An aspartate in a surface loop, with glycines on either side, was the most distinctive residue of this binding site. Beside it ran short strands bearing charged side chains, and nearby helices offered a leucine, an isoleucine and an arginine. The target was a molybdopterin cofactor biosynthesis MoaD-related C-terminal domain-containing protein from Chloroflexota, possibly just one domain of it, and the binder was a 119-residue nanobody.

Target sequence: MVLENRELRALPLWLMRDYLLELGGVEKPDGSIEGDGWQARLTQLEDFSIGSLKVGQIRLEWQAEEAANARVWPILEKKLLRAGG

Starting nanobody: QVQLVESGGGLVQAGGTLKLSCAASGSIDEFYNMAWYRQAPGKQRELVASITSRGRANYADSVKGRFTISKDNAENTLYLRMNSLKPEDTAVYYCKALDLYGGDAHTYWGQGTQVTVSS

The predicted pose of the binder on its target:
Amino acid sequence: MVLENRELRALPLWLMRDYLLELGGVEKPDGSIEGDGWQARLTQLEDFSIGSLKVGQIRLEWQAEEAANARVWPILEKKLLRAGG
Amino acid sequence: QVQLVESGGGLVQAGGTLKLSCAASGSIDEFYNMAWYRQAPGKQRELVASITSRGRANYADSVKGRFTISKDNAENTLYLRMNSLKPEDTAVYYCKALDLYGGDAHTYWGQGTQVTVSS
Repeated sequence: MVLENRELRALPLWLMRDYLLELGGVEKPDGSIEGDGWQARLTQLEDFSIGSLKVGQIRLEWQAEEAANARVWPILEKKLLRAGG
Repeated sequence: QVQLVESGGGLVQAGGTLKLSCAASGSIDEFYNMAWYRQAPGKQRELVASITSRGRANYADSVKGRFTISKDNAENTLYLRMNSLKPEDTAVYYCKALDLYGGDAHTYWGQGTQVTVSS
């Protein structure tokens, strides 16, 4: 089982959710997003402030079987780099 | 190049049943998942049902208990059986396939089939 926990700035929760859904995820009643062999949870965090600038923050909690992680995580991580850049 | 072709749409009375088919030009057992989406006029395309390569299905709340997604790997066909149809189900229904290879997600869409439910 692979576990990742990341705090992401300047990435709105709805966009991260869309990335996970694009990778085959389905939202569950408890708010988690589940794919074949993986699960993710997104949490809206308080904004981070730099002077008068407010920057949104979210937490991604990722849990995956090793095979599913190897197949899916590199693709997801690539999307996160595009969003950050 | 994967081609997906939907069929089985049409005009049906409320309470009726339809079965949609989505024929794939290649093997469907290679896809990460397949799904049905729908889009009503003036609305965004929404997920109706999805099925994983292992056969685990998921449904939108609005169709749960009325619709059934299934696939037949031997026939390379995805199905959506729609029971107890309502006027709100009126939409163009699209087949989607998702494959994960080459370090990227590859999404394929059909051209859609119209479903019209009259009251």

Every structure here, and every gain, loss or tie, is a computational estimate rather than a measurement. Numbering runs sequentially along each chain, without an antibody scheme. At the outset, the nanobody's CDR1 and CDR2 loops gathered around that aspartate, D36, while CDR3 lay against the target's helices. A script chose the replacements, applying each step to the best design so far, the current lead.

The first step was Y32R+N58G. In CDR1, Y32 had rested against target D36, R71 and V72 and hydrogen-bonded to W38 and the D36 backbone, while N58 in CDR2 lay on target V26. The variant seemed, in the model, to bind more strongly than the starting design and became the current lead. R32 formed a salt bridge with D36, and G58 left little contact behind, while binder T52 and R56 settled onto V26. The new charge pair may have outweighed R32's closeness to the positive R71 and the loss of binder D99's salt bridge to it, though neither replacement was tested alone.

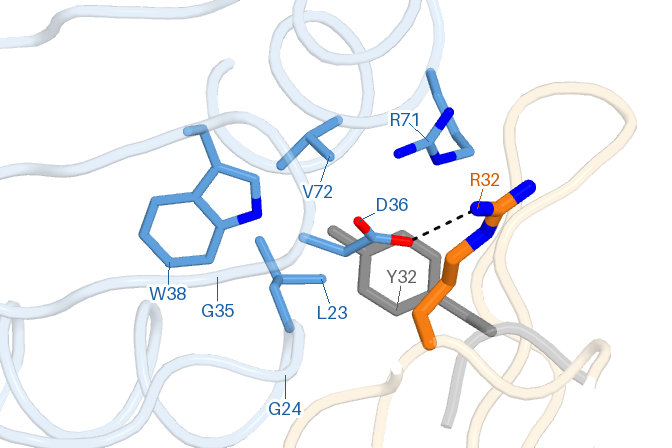
Y32R near target D36, W38, R71 and V72, with the old side chain gray, the new one orange and target residues blue. In every panel, a dashed line is a polar contact in that particular model; a bond that most other predictions lack is treated as absent in the text.

Next came L100I+A105L in CDR3. L100 had leaned on target R71 and I75, and A105 had only grazed L23 and I75. By the model's reckoning, this variant was a stronger binder than the current lead, and both replacements were kept. I100 held on to R71 alone, while L105 reached L23. Covering that hydrophobic side chain plausibly made up for a lost hydrogen bond between the binder's G103 backbone and target K78, but the credit belonged to the pair.

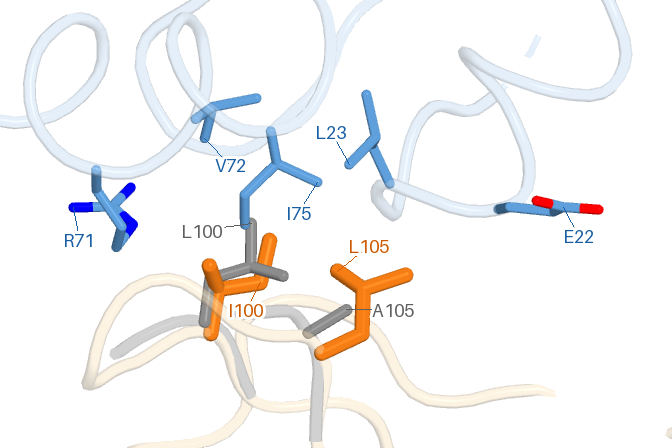
L100I+A105L beside target L23, R71 and I75.

A57T changed a CDR2 alanine that only brushed target V26. Predicted binding strength was lower than for the current lead. The threonine made no substantial contact, and although binder S53 gained a hydrogen bond to D36, R56 slipped off V26. The branched side chain may have nudged the loop out of position.

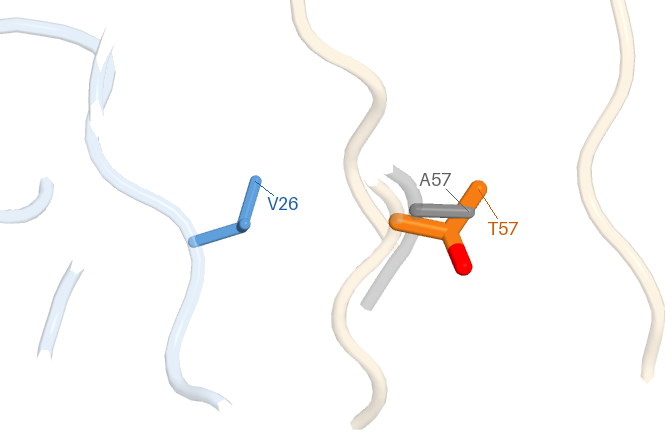
A57T next to target V26.

S50N+T52E altered CDR2, where S50 had been at the fringe of target G25 and V26, and T52 had sat against V26 and G35. With these replacements, predicted affinity fell sharply. The model could not place the binder with confidence, leaving no contacts to interpret. A glutamate close to the acidic E34 and D36 could have been repelled, though N50 might also have contributed.

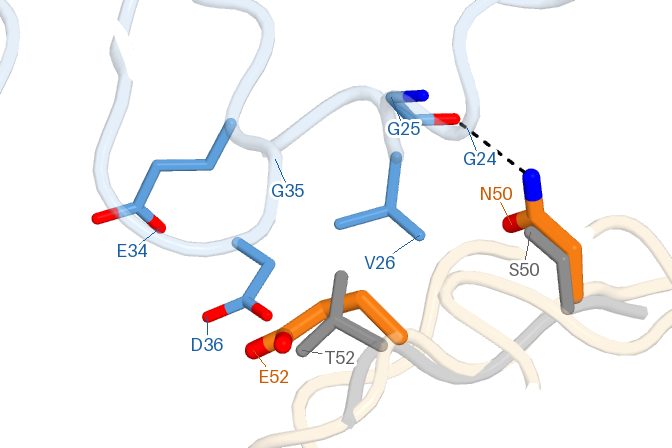
T52E+S50N near target V26, E34, G35 and D36.

R56S shortened a CDR2 arginine that had stretched across target V26, K28 and E34, forming a salt bridge with E34 but lying near the positive K28. It seemed from the prediction that this variant bound more strongly, and it became the current lead. S56 hydrogen-bonded to both K28 and E34, and the backbone of binder A57 gained a hydrogen bond to K28. A small, neutral hydroxyl apparently suited these oppositely charged neighbours better than an arginine that attracted one and repelled the other.

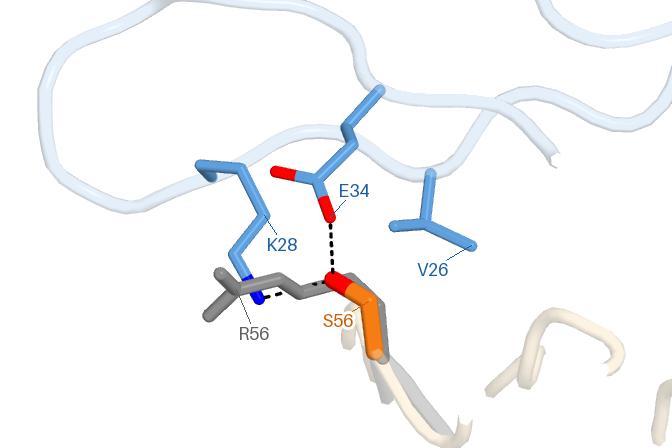
R56S with target V26, K28 and E34.

T52I+S53N replaced the threonine resting on target V26 and G35, along with a serine at the edge of D36. By the model's reckoning, the variant was a far weaker binder than the current lead. No reliable bound arrangement emerged. Isoleucine branches like threonine but is larger and lacks the hydroxyl, so it may have fitted poorly against the target backbone, although this step could not separate the replacements.

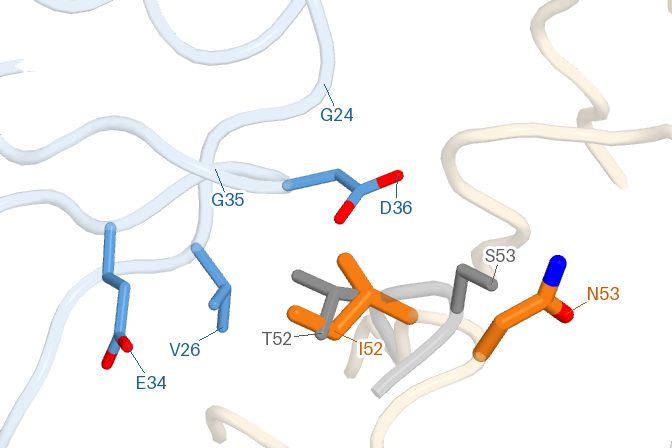
T52I+S53N facing target V26, G35 and D36.

T52L then changed that same contact with V26 and G35 on its own. Computed binding strength came out below the current lead's. The leucine kept those partners and added E34, and binder S53 hydrogen-bonded to D36, but A57 lost its bond to K28 and L98 left target L23. Extra bulk here probably shifted the whole nanobody, costing contacts as far away as CDR3.

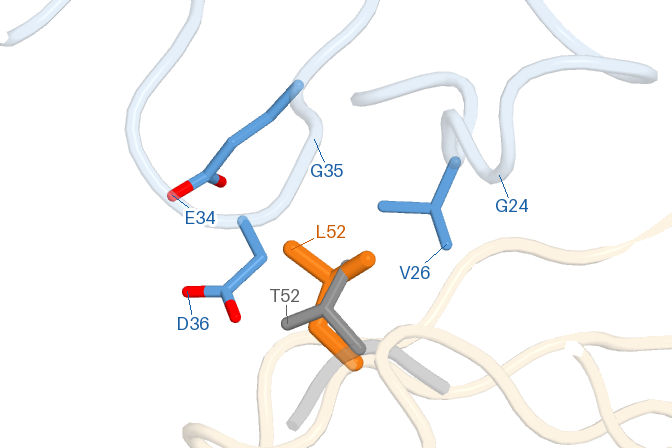
L52 from T52L among target V26, E34 and G35.

In N33I+T52Y, the threonine changed together with N33 of CDR1, which had lain against target G24 and hydrogen-bonded to its backbone. The modelled affinity dropped steeply. The binder had no dependable placement, so any explanation was tentative. Isoleucine could not supply the asparagine's side-chain hydrogen bond, and tyrosine asked for even more room at position 52 than leucine had.

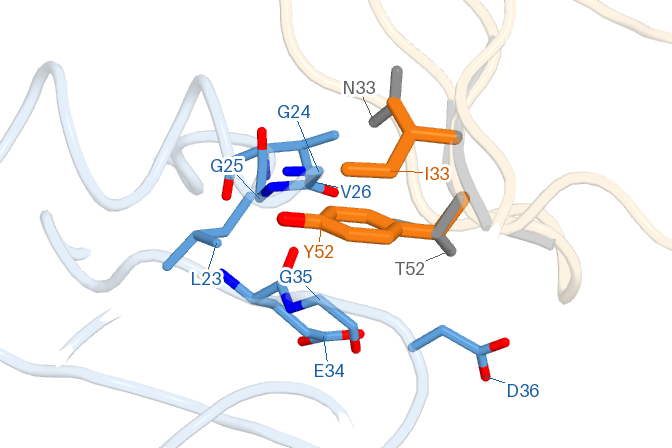
T52Y+N33I laid onto the earlier design's pose, near target G24, V26 and G35.

S53N+R54I paired a change at the lightly engaged S53 with one at R54, which had formed salt bridges with target D36 and E65. This variant appeared in the model to bind less strongly than the current lead. Neither new side chain did more than skim the target, and the A57 bond to K28 disappeared. Removing a positive charge from an acidic patch was the likeliest cause. Since N53 still allowed a bound pose here, it probably had not caused the T52I+S53N result by itself.

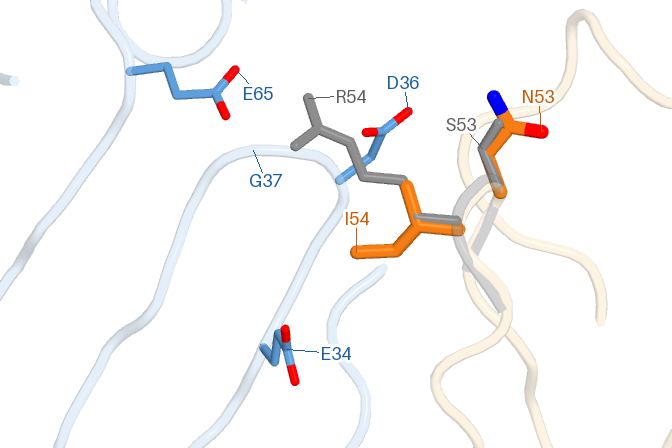
R54I+S53N near target E34, D36 and E65.

R32A+G58S revisited the positions from the first step. R32 had been salt-bridged to target D36 and pressed against R71, while G58 hardly met V26 and E27. The model rated the variant a weaker binder than the current lead. A32 was too short to engage D36 properly, S58 added little, and binder S56 and A57 both lost their hydrogen bonds to K28. This was consistent with a useful R32 salt bridge, though the serine could also have disturbed CDR2.

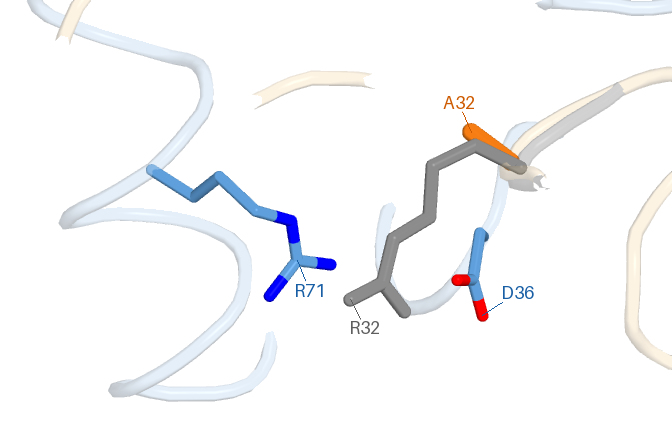
R32A opposite target D36 and R71.

S50G+I100F removed a serine on the margin of target G25 and V26 and enlarged the isoleucine lying on R71. Predicted binding strength was far below that of the current lead. F100 spread over R71, V72 and I75, and binder T52 and S53 gained hydrogen bonds to D36, yet R32 lost its hold on both D36 and R71. The ring may have displaced the arginine, or the glycine may have loosened CDR2. Either way, the new contacts did not compensate.

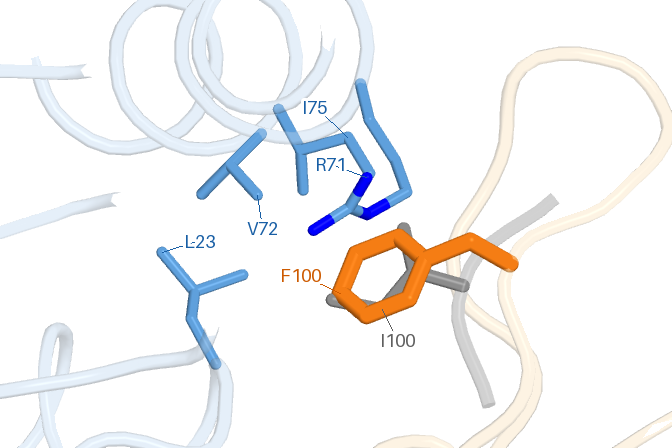
I100F against target R71, V72 and I75.

L98D put an aspartate in place of the CDR3 leucine that nestled against target L23. With this single replacement, computed affinity plunged. The model found no convincing way to seat the binder. A charged carboxylate is costly to bury against a leucine, and nearby target E22 may have repelled it too.

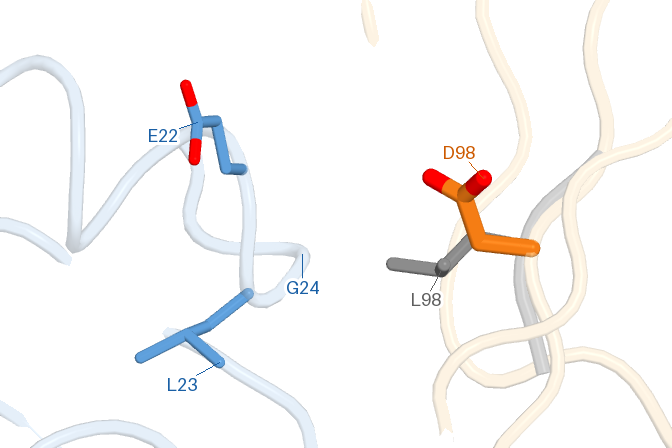
L98D laid onto the earlier design's pose, beside target E22, L23 and G24.

L98D+I100V combined that replacement at the L23 contact with a trimming of the isoleucine on target R71. It seemed, computationally, that the variant bound far less strongly than the current lead. Again there was no trustworthy pose. L98D alone had been enough for that, so the step said little about valine beyond its inability to offset the aspartate.

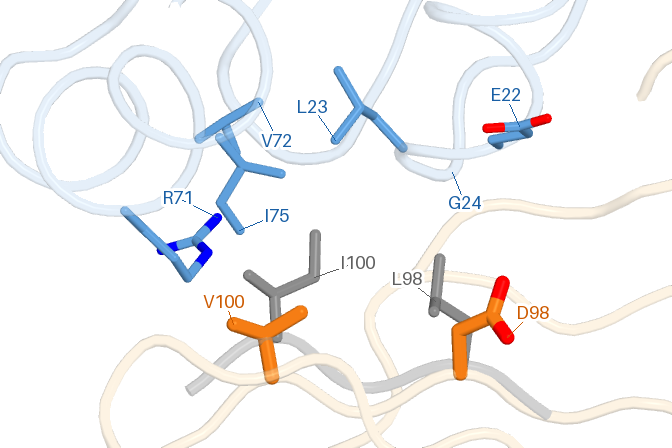
I100V+L98D laid onto the earlier design's pose, near target L23, R71 and I75.

D104L exchanged a CDR3 aspartate that scarcely reached target I75. By the model's reckoning, the variant was about as good a binder as the current lead, which stayed in place. The leucine was just as peripheral, suggesting that neither charge nor hydrophobicity mattered much at this position.

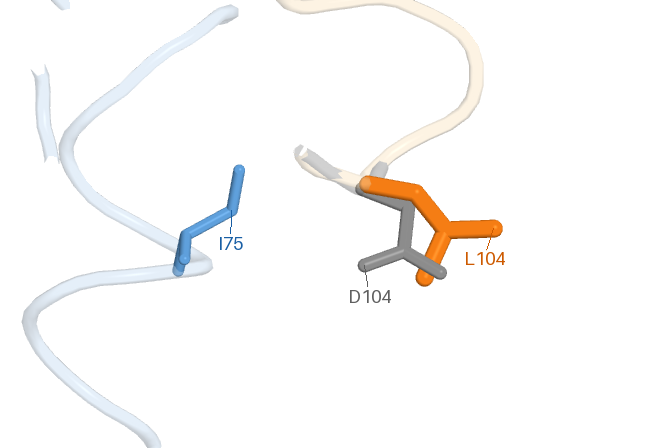
D104L near target I75.

G103L added a side chain to the neighbouring glycine, also only marginally in contact with target I75. Predicted binding strength was level with the current lead's, and the replacement was not carried forward. L103 found target P74, but this contact on the rim apparently brought no net benefit.

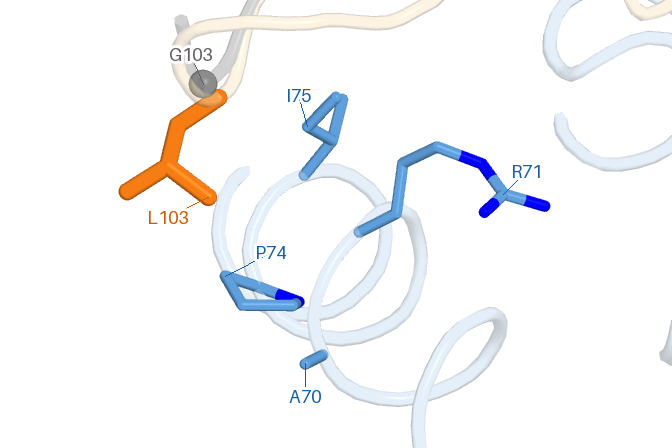
G103L alongside target P74 and I75.

G103I tried leucine's isomer in place of the same glycine near I75. This time the expected affinity fell. I103 made no P74 contact and only grazed I75, while binder R54 moved closer against D36. The contacts did not clearly explain the decline, though isoleucine's branching next to the backbone may have strained a loop that tolerated glycine and leucine.

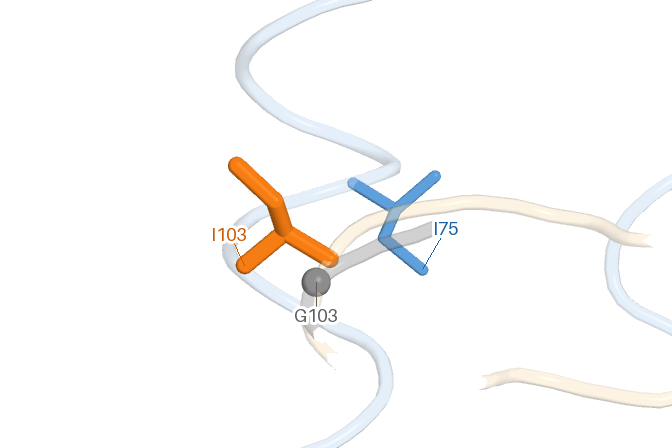
G103I close to target I75.

I51E+L98F changed a CDR2 isoleucine with little contact to target V26, together with the leucine on L23. The variant was predicted to bind much less strongly than the current lead. F98 kept L23 and added G24, binder I100 reached I75 and S53 hydrogen-bonded to D36, while E51 stayed marginal. These contacts did not account for the drop. The isoleucine at this position usually points into a nanobody's core, so a charge may have unsettled the fold, but the phenylalanine could not be ruled out.

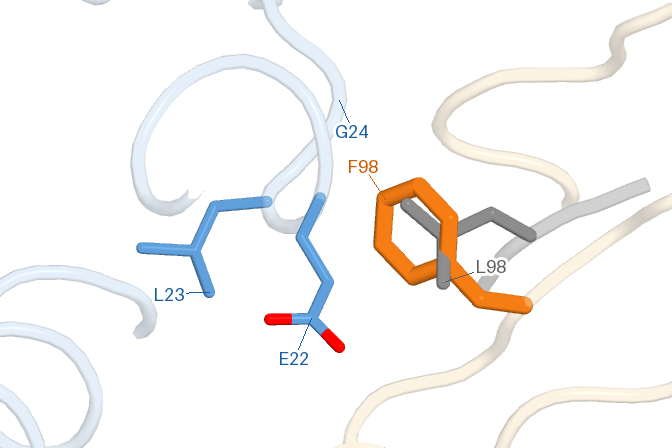
L98F beside target E22, L23 and G24.

The best design overall carried Y32R+N58G+L100I+A105L+R56S. It was predicted to bind far better than the starting nanobody, with a confidently modelled interface.

Final nanobody: QVQLVESGGGLVQAGGTLKLSCAASGSIDEFRNMAWYRQAPGKQRELVASITSRGSAGYADSVKGRFTISKDNAENTLYLRMNSLKPEDTAVYYCKALDIYGGDLHTYWGQGTQVTVSS

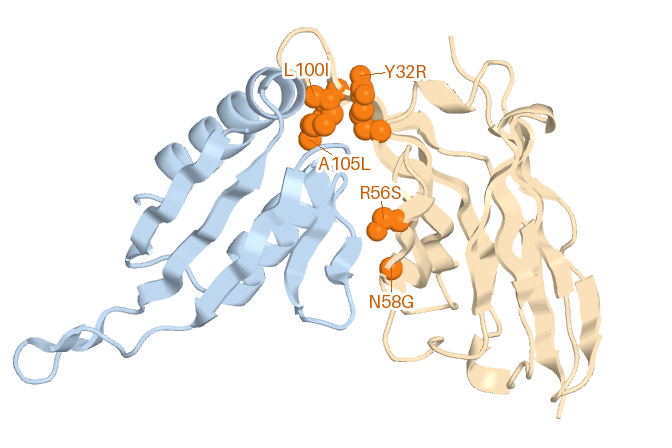
The final complex, with the target pale blue, the binder pale orange and the side chains that differ from the start as orange spheres.

For this target, the predictions favored positive charge facing the acidic loop, with binder R32 paired to D36 and R54 to D36 and E65. Along the strands they favored small side chains: T52 against target V26 and G35, a neutral S56 bonding to K28 and E34, and A57 with its backbone free to reach K28. Binder N33 supplied a polar partner for the G24 backbone. On the helices, the preferred side chains were aliphatic and of moderate size, with L98 on target L23, L105 across L23 and I75, and I100 on R71.

The predictions argued against charge at binder position 98, extra bulk at 52, and branching near the backbone at 57 or 103. Variants that removed the arginine at 32 or 54, put a phenylalanine at 98 or 100, or changed 33, 50 or 51 also fared worse, though always with a second replacement present. Leucine at rim positions 103 and 104 offered no predicted gain. Overall, the model favored matching charges and a close fit over added contact for its own sake.